Mutational analysis of a minibinder designed against Cyanovirin-N

The target was Cyanovirin-N from Morchella, possibly a single domain of the protein.

Target sequence: MAGGGFSESSRNIHLVDGHRLRAECRNERGDYQASELNLNTCIGNLNGYLAWDTPNFSQTSQNIRLVENGTKIEATLLQVSGHHSAPQGIYLNDRIVNRNGCLHFIPHNEIR

Starting binder sequence: SRRERIRSLIEQIGRLMRALMELIEELKEYKDSSDPADKAFVRRLKRLIRKSIRHIRWNVEYLIRVLREQ

All structures and binding outcomes described here were computed, and none was checked by experiment.

Trial 1 introduced R15V/E22L/E69Q into the starting binder, and the modelled interface improved. In the first helix, V15 packed against target Y49 as arginine had, while L22 gave up the glutamate's hydrogen bond to that tyrosine and only grazed target N47, Y49 and Q79. In the second helix, Q69 formed a new hydrogen bond to the backbone of target R112. Binder L16 also gained contact with target L46. The benefit could not be assigned to any one mutation, and all three were carried forward as the reference.

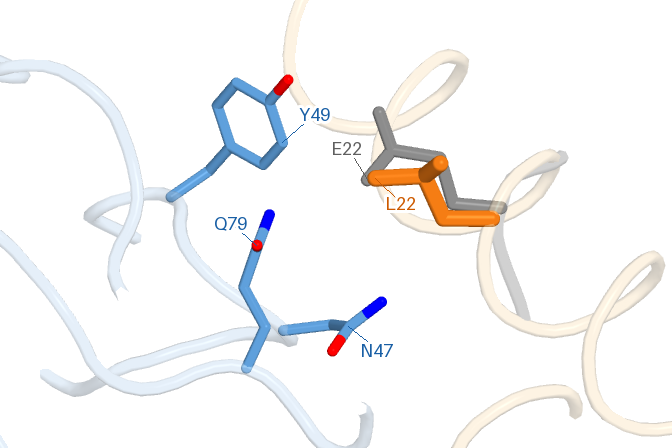
E22L beside target N47, Y49 and Q79, with the old side chain in gray, the new one in orange and target residues in blue. In every panel, a dashed line is a polar contact in that particular model; the text follows the consensus of the predictions, so the two can differ.

In trial 2, Q12M/R18N/Q69E was predicted to bind more weakly than the reference. M12 exchanged a hydrogen bond to the backbone of target L50 for packing on target I90, and E69 lost the bond to target R112. N18 stayed against target Y49, but binder L16 left target L46. The loss of backbone hydrogen bonds was a plausible cause, and the variant was discarded.

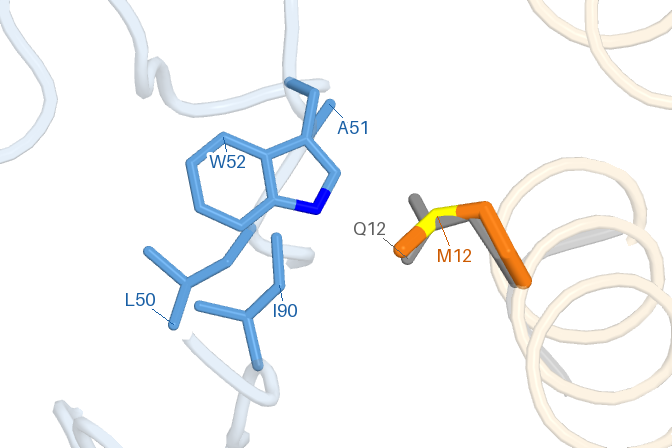
Q12M with target L50, A51, W52 and I90.

Trial 3 tested R5F/E11L/R44Y, and predicted affinity decreased sharply. In the reference, binder R5 had hydrogen-bonded to the backbone of target D94, while E11 and R44 lay at the fringes of target Y91 and V80, respectively. The variant could not be placed reliably on the target, so the effect of replacing these charged residues with hydrophobic ones could not be traced to particular contacts. The reference was retained.

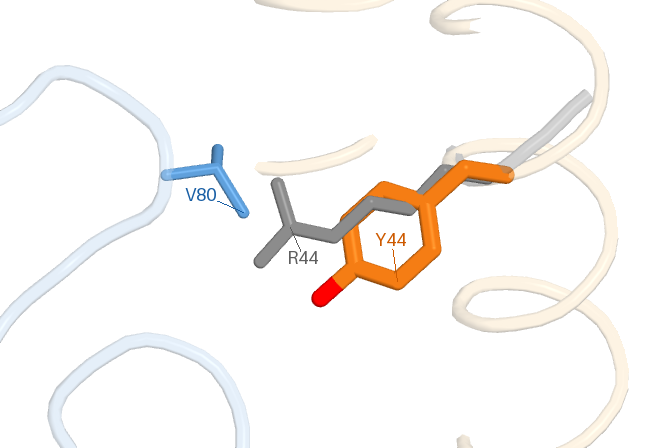
R44Y near target V80, with the variant superimposed on the earlier design's pose.

With L23I/F41L/E61A in trial 4, the modelled interface deteriorated markedly. Binder L23 had spanned target N47 and V80, whereas I23 reached only N47. L41 still met V80, and A61 dropped a marginal contact with target H108. Binder L22 gained packing on target Y49, but E26 lost target V80 and L16 lost target L46. Poorer coverage of the hydrophobic V80 side chain may have contributed, and the set was rejected.

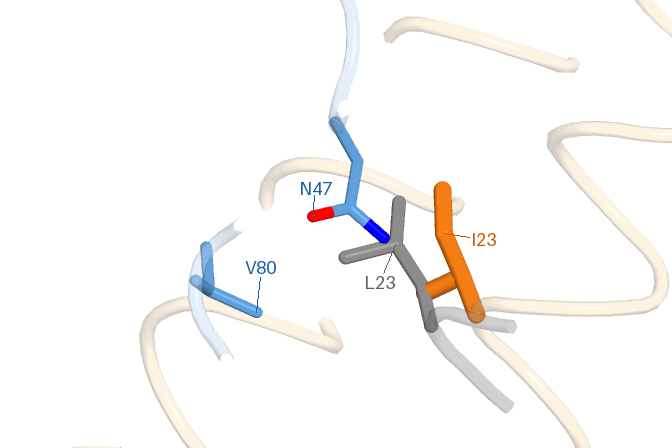
L23I with target N47 and V80.

The single mutation S8R in trial 5 increased predicted affinity. Serine at this first-helix position had made a hydrogen bond to target D94. Arginine formed a salt bridge with D94 and packed against both it and target Y91, apparently combining a complementary charge with enough length to lie along the aromatic ring. This variant became the reference.

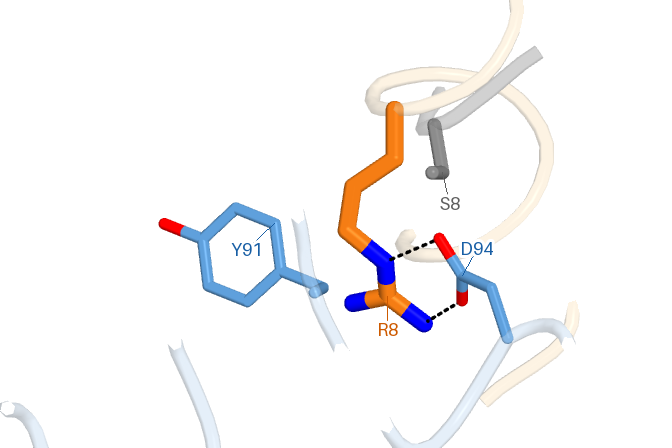
S8R with target Y91 and D94.

Trial 6, Y62D, left predicted affinity essentially unchanged. The second-helix tyrosine had rested on target I111, and the aspartate instead hydrogen-bonded to target H108. The polar contact may have compensated for the lost packing, or the position may have contributed little. Y62 was kept.

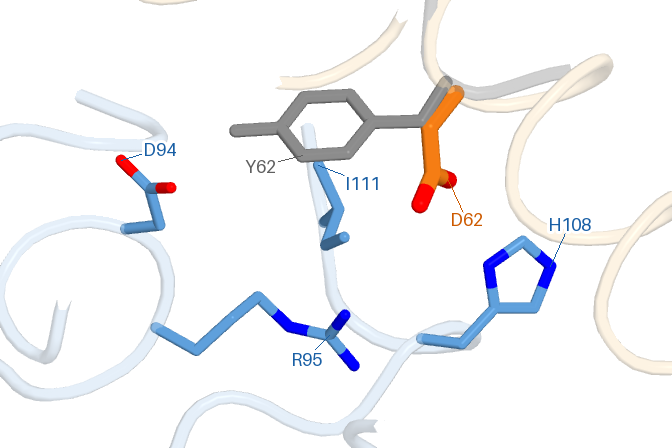
Y62D with target D94, R95, H108 and I111.

R8Q, in trial 7, was predicted to bind far more weakly. Glutamine hydrogen-bonded to target D94, but the salt bridge and the packing on target Y91 and D94 disappeared, as did the contact of binder L16 with target L46. As with serine, a neutral hydrogen bond seemed an inadequate substitute for the charge and reach of arginine, which remained in place.

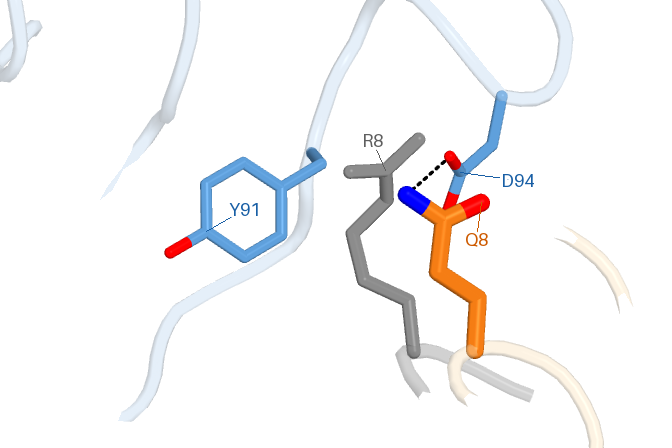
R8Q with target Y91 and D94.

Trial 8 combined R8V/L45V/Y62L and gave a design less likely to bind, by the model. V8 touched target D94 without pairing with its charge or reaching target Y91. The shortened residue 45 no longer met target V80, whereas L62 preserved packing on target I111. Binder L16 again lost target L46. The result was consistent with a preference for R8, although the mutations were not separated, and none was adopted.

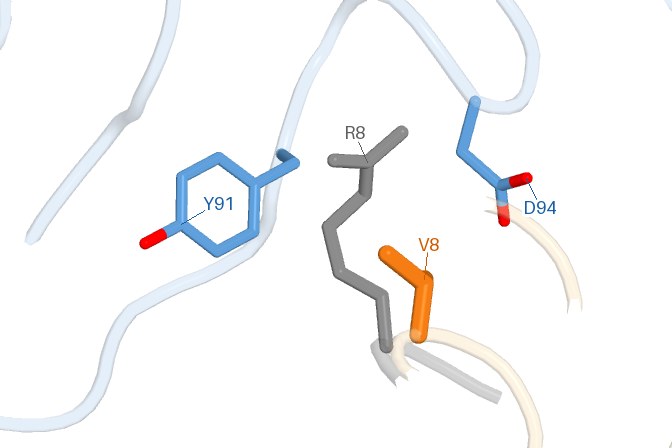
R8V with target Y91 and D94.

Predicted affinity decreased with K51I in trial 9. The second-helix lysine had packed on target L46 and T54 and hydrogen-bonded to T54. Isoleucine kept only the L46 contact, and binder L16 withdrew from that same residue. Lysine was retained, and probably suited the site because its aliphatic stem could meet the leucine while its amino group reached the threonine.

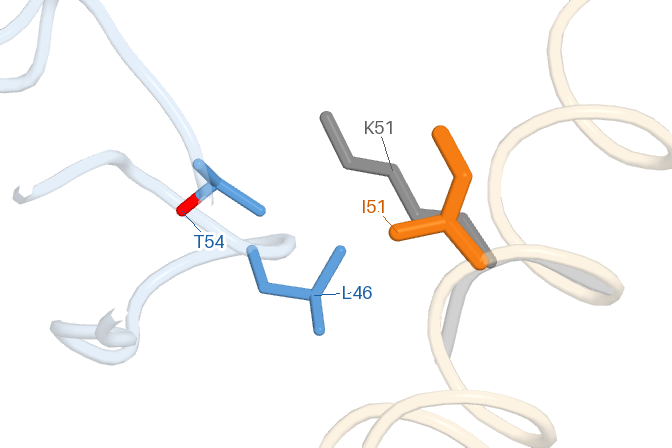
K51I with target L46 and T54.

In trial 10, L23P caused a large deterioration of the modelled interface. Proline lost target V80 and scarcely reached target N47. Binder L48 picked up a contact with N47, but E26 and L16 lost their contacts with target V80 and L46, respectively. Proline lacks the backbone amide hydrogen needed within a helix, so distortion of the first helix may have compounded the loss of leucine's packing. The reference stood.

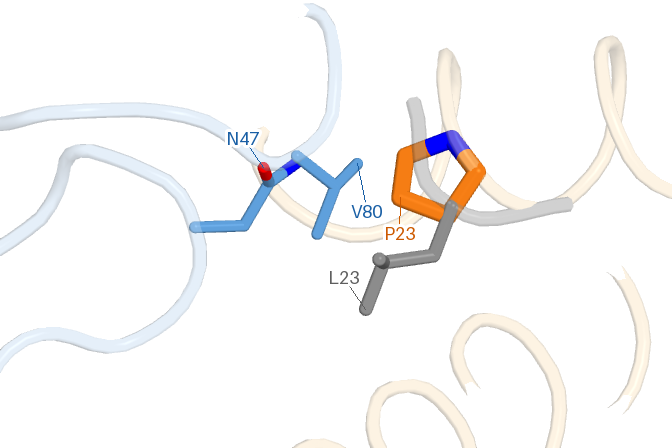
L23P with target N47 and V80.

Trial 11 made the mutation A19I, which was predicted to weaken binding. Alanine had packed on target Y49, and isoleucine added target N47. Binder L16 shifted from target L46 to Y49, R18 lost Y49, and Q12 lost its bond to the backbone of target L50. New hydrogen bonds from binder H55 to target T54 and from binder W58 to target H108 did not compensate. The extra bulk appeared to displace the first helix, and A19 was kept.

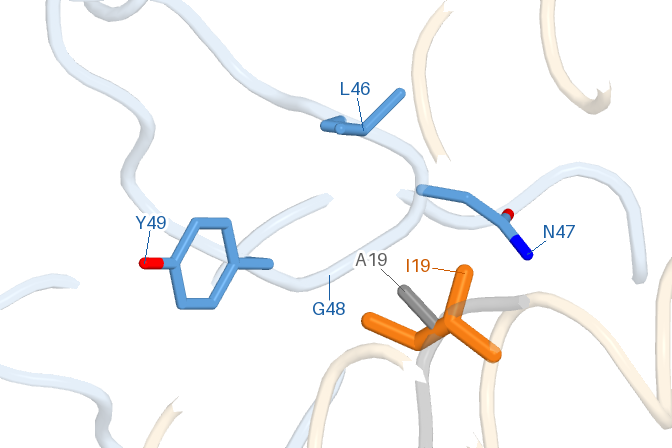
A19I with target L46, N47, G48 and Y49.

The conservative mutation L16I in trial 12 also lowered predicted affinity. Both isomers packed on target L46, but with isoleucine, binder R18 lost target Y49, K51 lost its hydrogen bond to target T54, and H55 no longer packed on T54. Branching close to the backbone may have altered how both helices sat on the target. Leucine stayed in the reference.

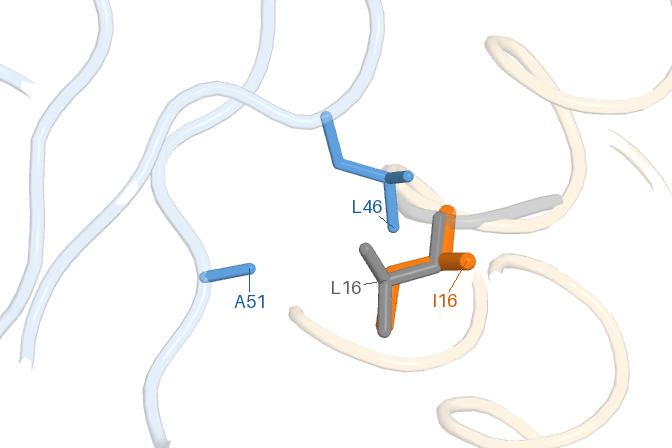
L16I with target L46 and A51.

For R18S/L22Y/Q69E in trial 13, the model made binding much less likely. S18 still contacted target Y49, and Y22, like the leucine before it, only brushed target N47 and Y49. E69 had no stable partner in place of the backbone of target R112. This echoed trial 2, but both trials also changed residue 18, so the role of Q69 was not isolated. The variant was set aside.

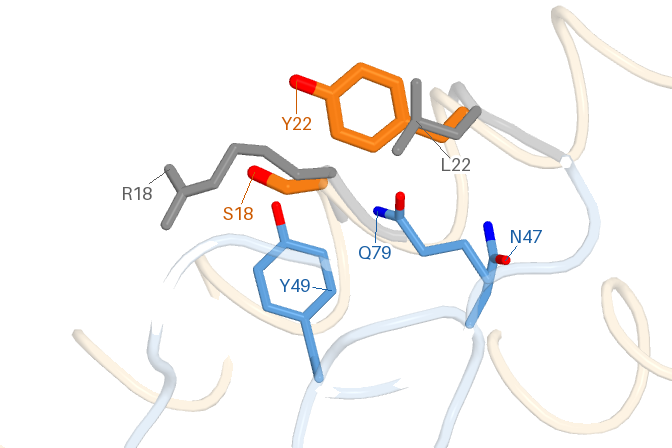
L22Y and R18S with target N47, Y49 and Q79.

Trial 14 tested W58F, and predicted affinity fell steeply. The second-helix tryptophan had covered target D53 and H108, whereas phenylalanine reached only H108, and binder L16 lost target L46. The larger indole ring was probably needed to span the two target residues, and W58 was retained.

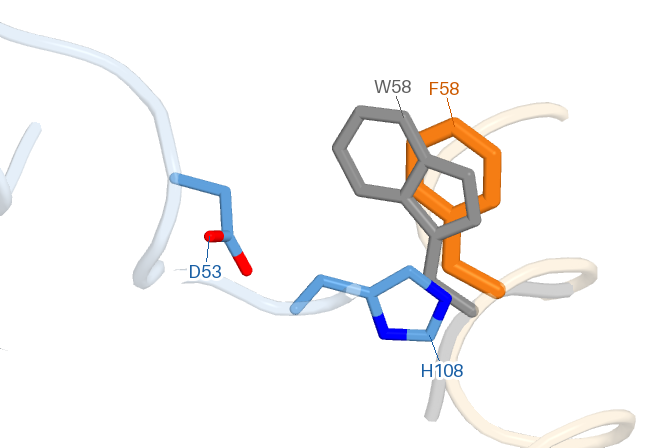
W58F with target D53 and H108.

In trial 15, L16K/A19G/L23M was predicted to bind much more weakly. K16 left target L46 and barely reached target L50, G19 kept little contact with target Y49, and M23 held target N47 but not V80. Binder L48 moved against N47 and V80, while the contacts of binder Q12, R18 and E26 were lost. A charge at a hydrophobic site and a helix-destabilizing glycine were both possible causes, and the mutations were discarded.

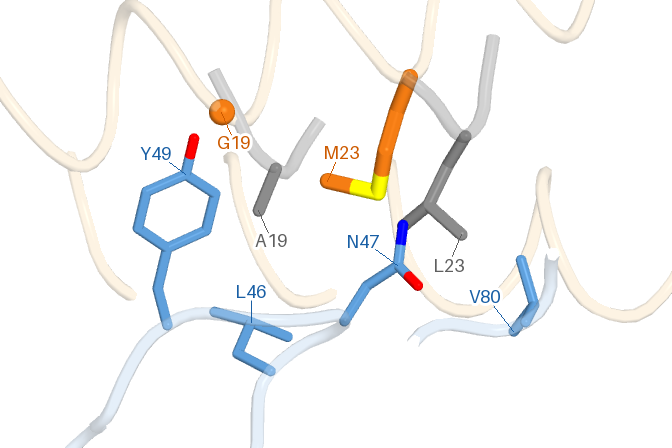
L23M and A19G with target L46, N47, Y49 and V80.

With S52V in trial 16, the modelled interface improved. Serine in the second helix had only skimmed target L46, whereas valine packed against it, joining binder L16, K51 and H55. K51 lost its packing on target T54 but kept the hydrogen bond. Fuller nonpolar coverage of L46 was the likely explanation, and the variant became the reference.

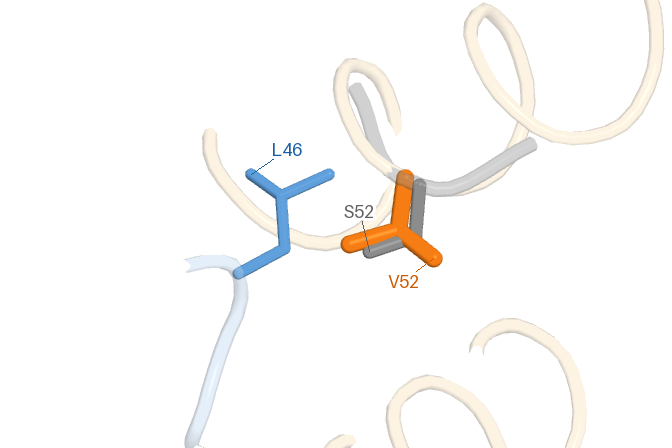
S52V with target L46.

Trial 17 examined L22Y alone, and predicted affinity decreased. Tyrosine made only glancing contact with target N47 and Y49 and lost leucine's slight contact with target Q79, while binder R18 lost its packing on Y49. The ring may have disturbed this neighbor without adding useful packing of its own. L22 was kept.

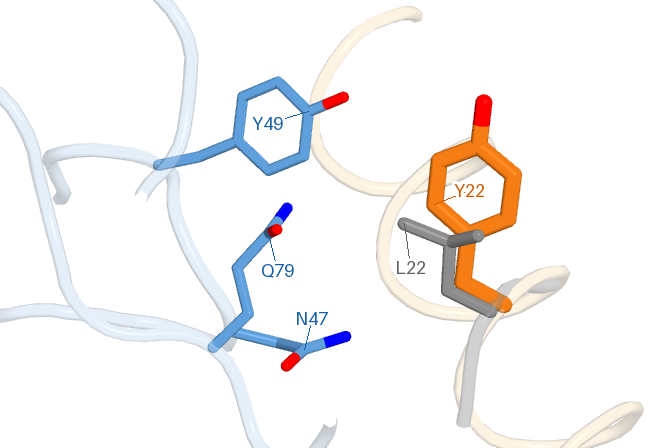
L22Y with target N47, Y49 and Q79.

The best design was that of trial 16, carrying S8R/R15V/E22L/S52V/E69Q. Its interface was modelled with confidence, and it was predicted to bind far more tightly than the starting binder.

Final binder sequence: SRRERIRRLIEQIGVLMRALMLLIEELKEYKDSSDPADKAFVRRLKRLIRKVIRHIRWNVEYLIRVLRQQ

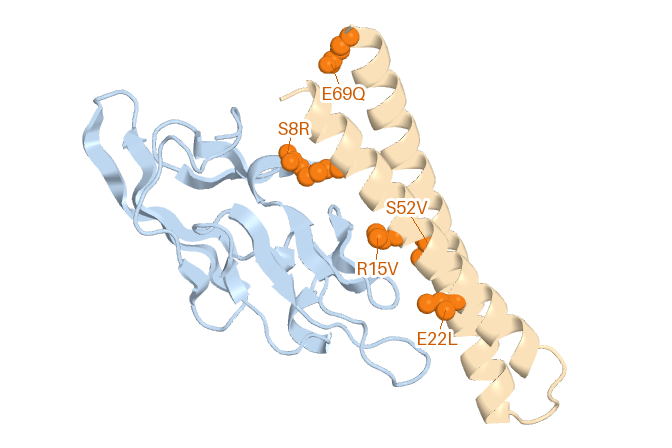
The final complex, with the target in pale blue, the binder in pale orange and side chains that differ from the start as orange spheres.

Overall, the predictions favored nonpolar coverage of target L46, Y49 and V80, supported by specific polar contacts. Target L46 was best served by leucine at binder position 16 and valine at 52, together with H55 and with K51, which also hydrogen-bonded to target T54. Target Y49 lay against binder V15, R18 and a small alanine at 19, and target V80 against binder L23, E26, F41 and L45. Single mutations most strongly supported arginine at 8, for target D94 and Y91, and tryptophan at 58, for target D53 and H108. Binder Q12 and Q69 bonded to the target backbone, although neither was tested alone, and position 62 accepted tyrosine or aspartate. The predictions argued against a shorter, neutral residue at 8, a smaller ring at 58, isoleucine at 16, 19 or 51, tyrosine at 22 and proline at 23.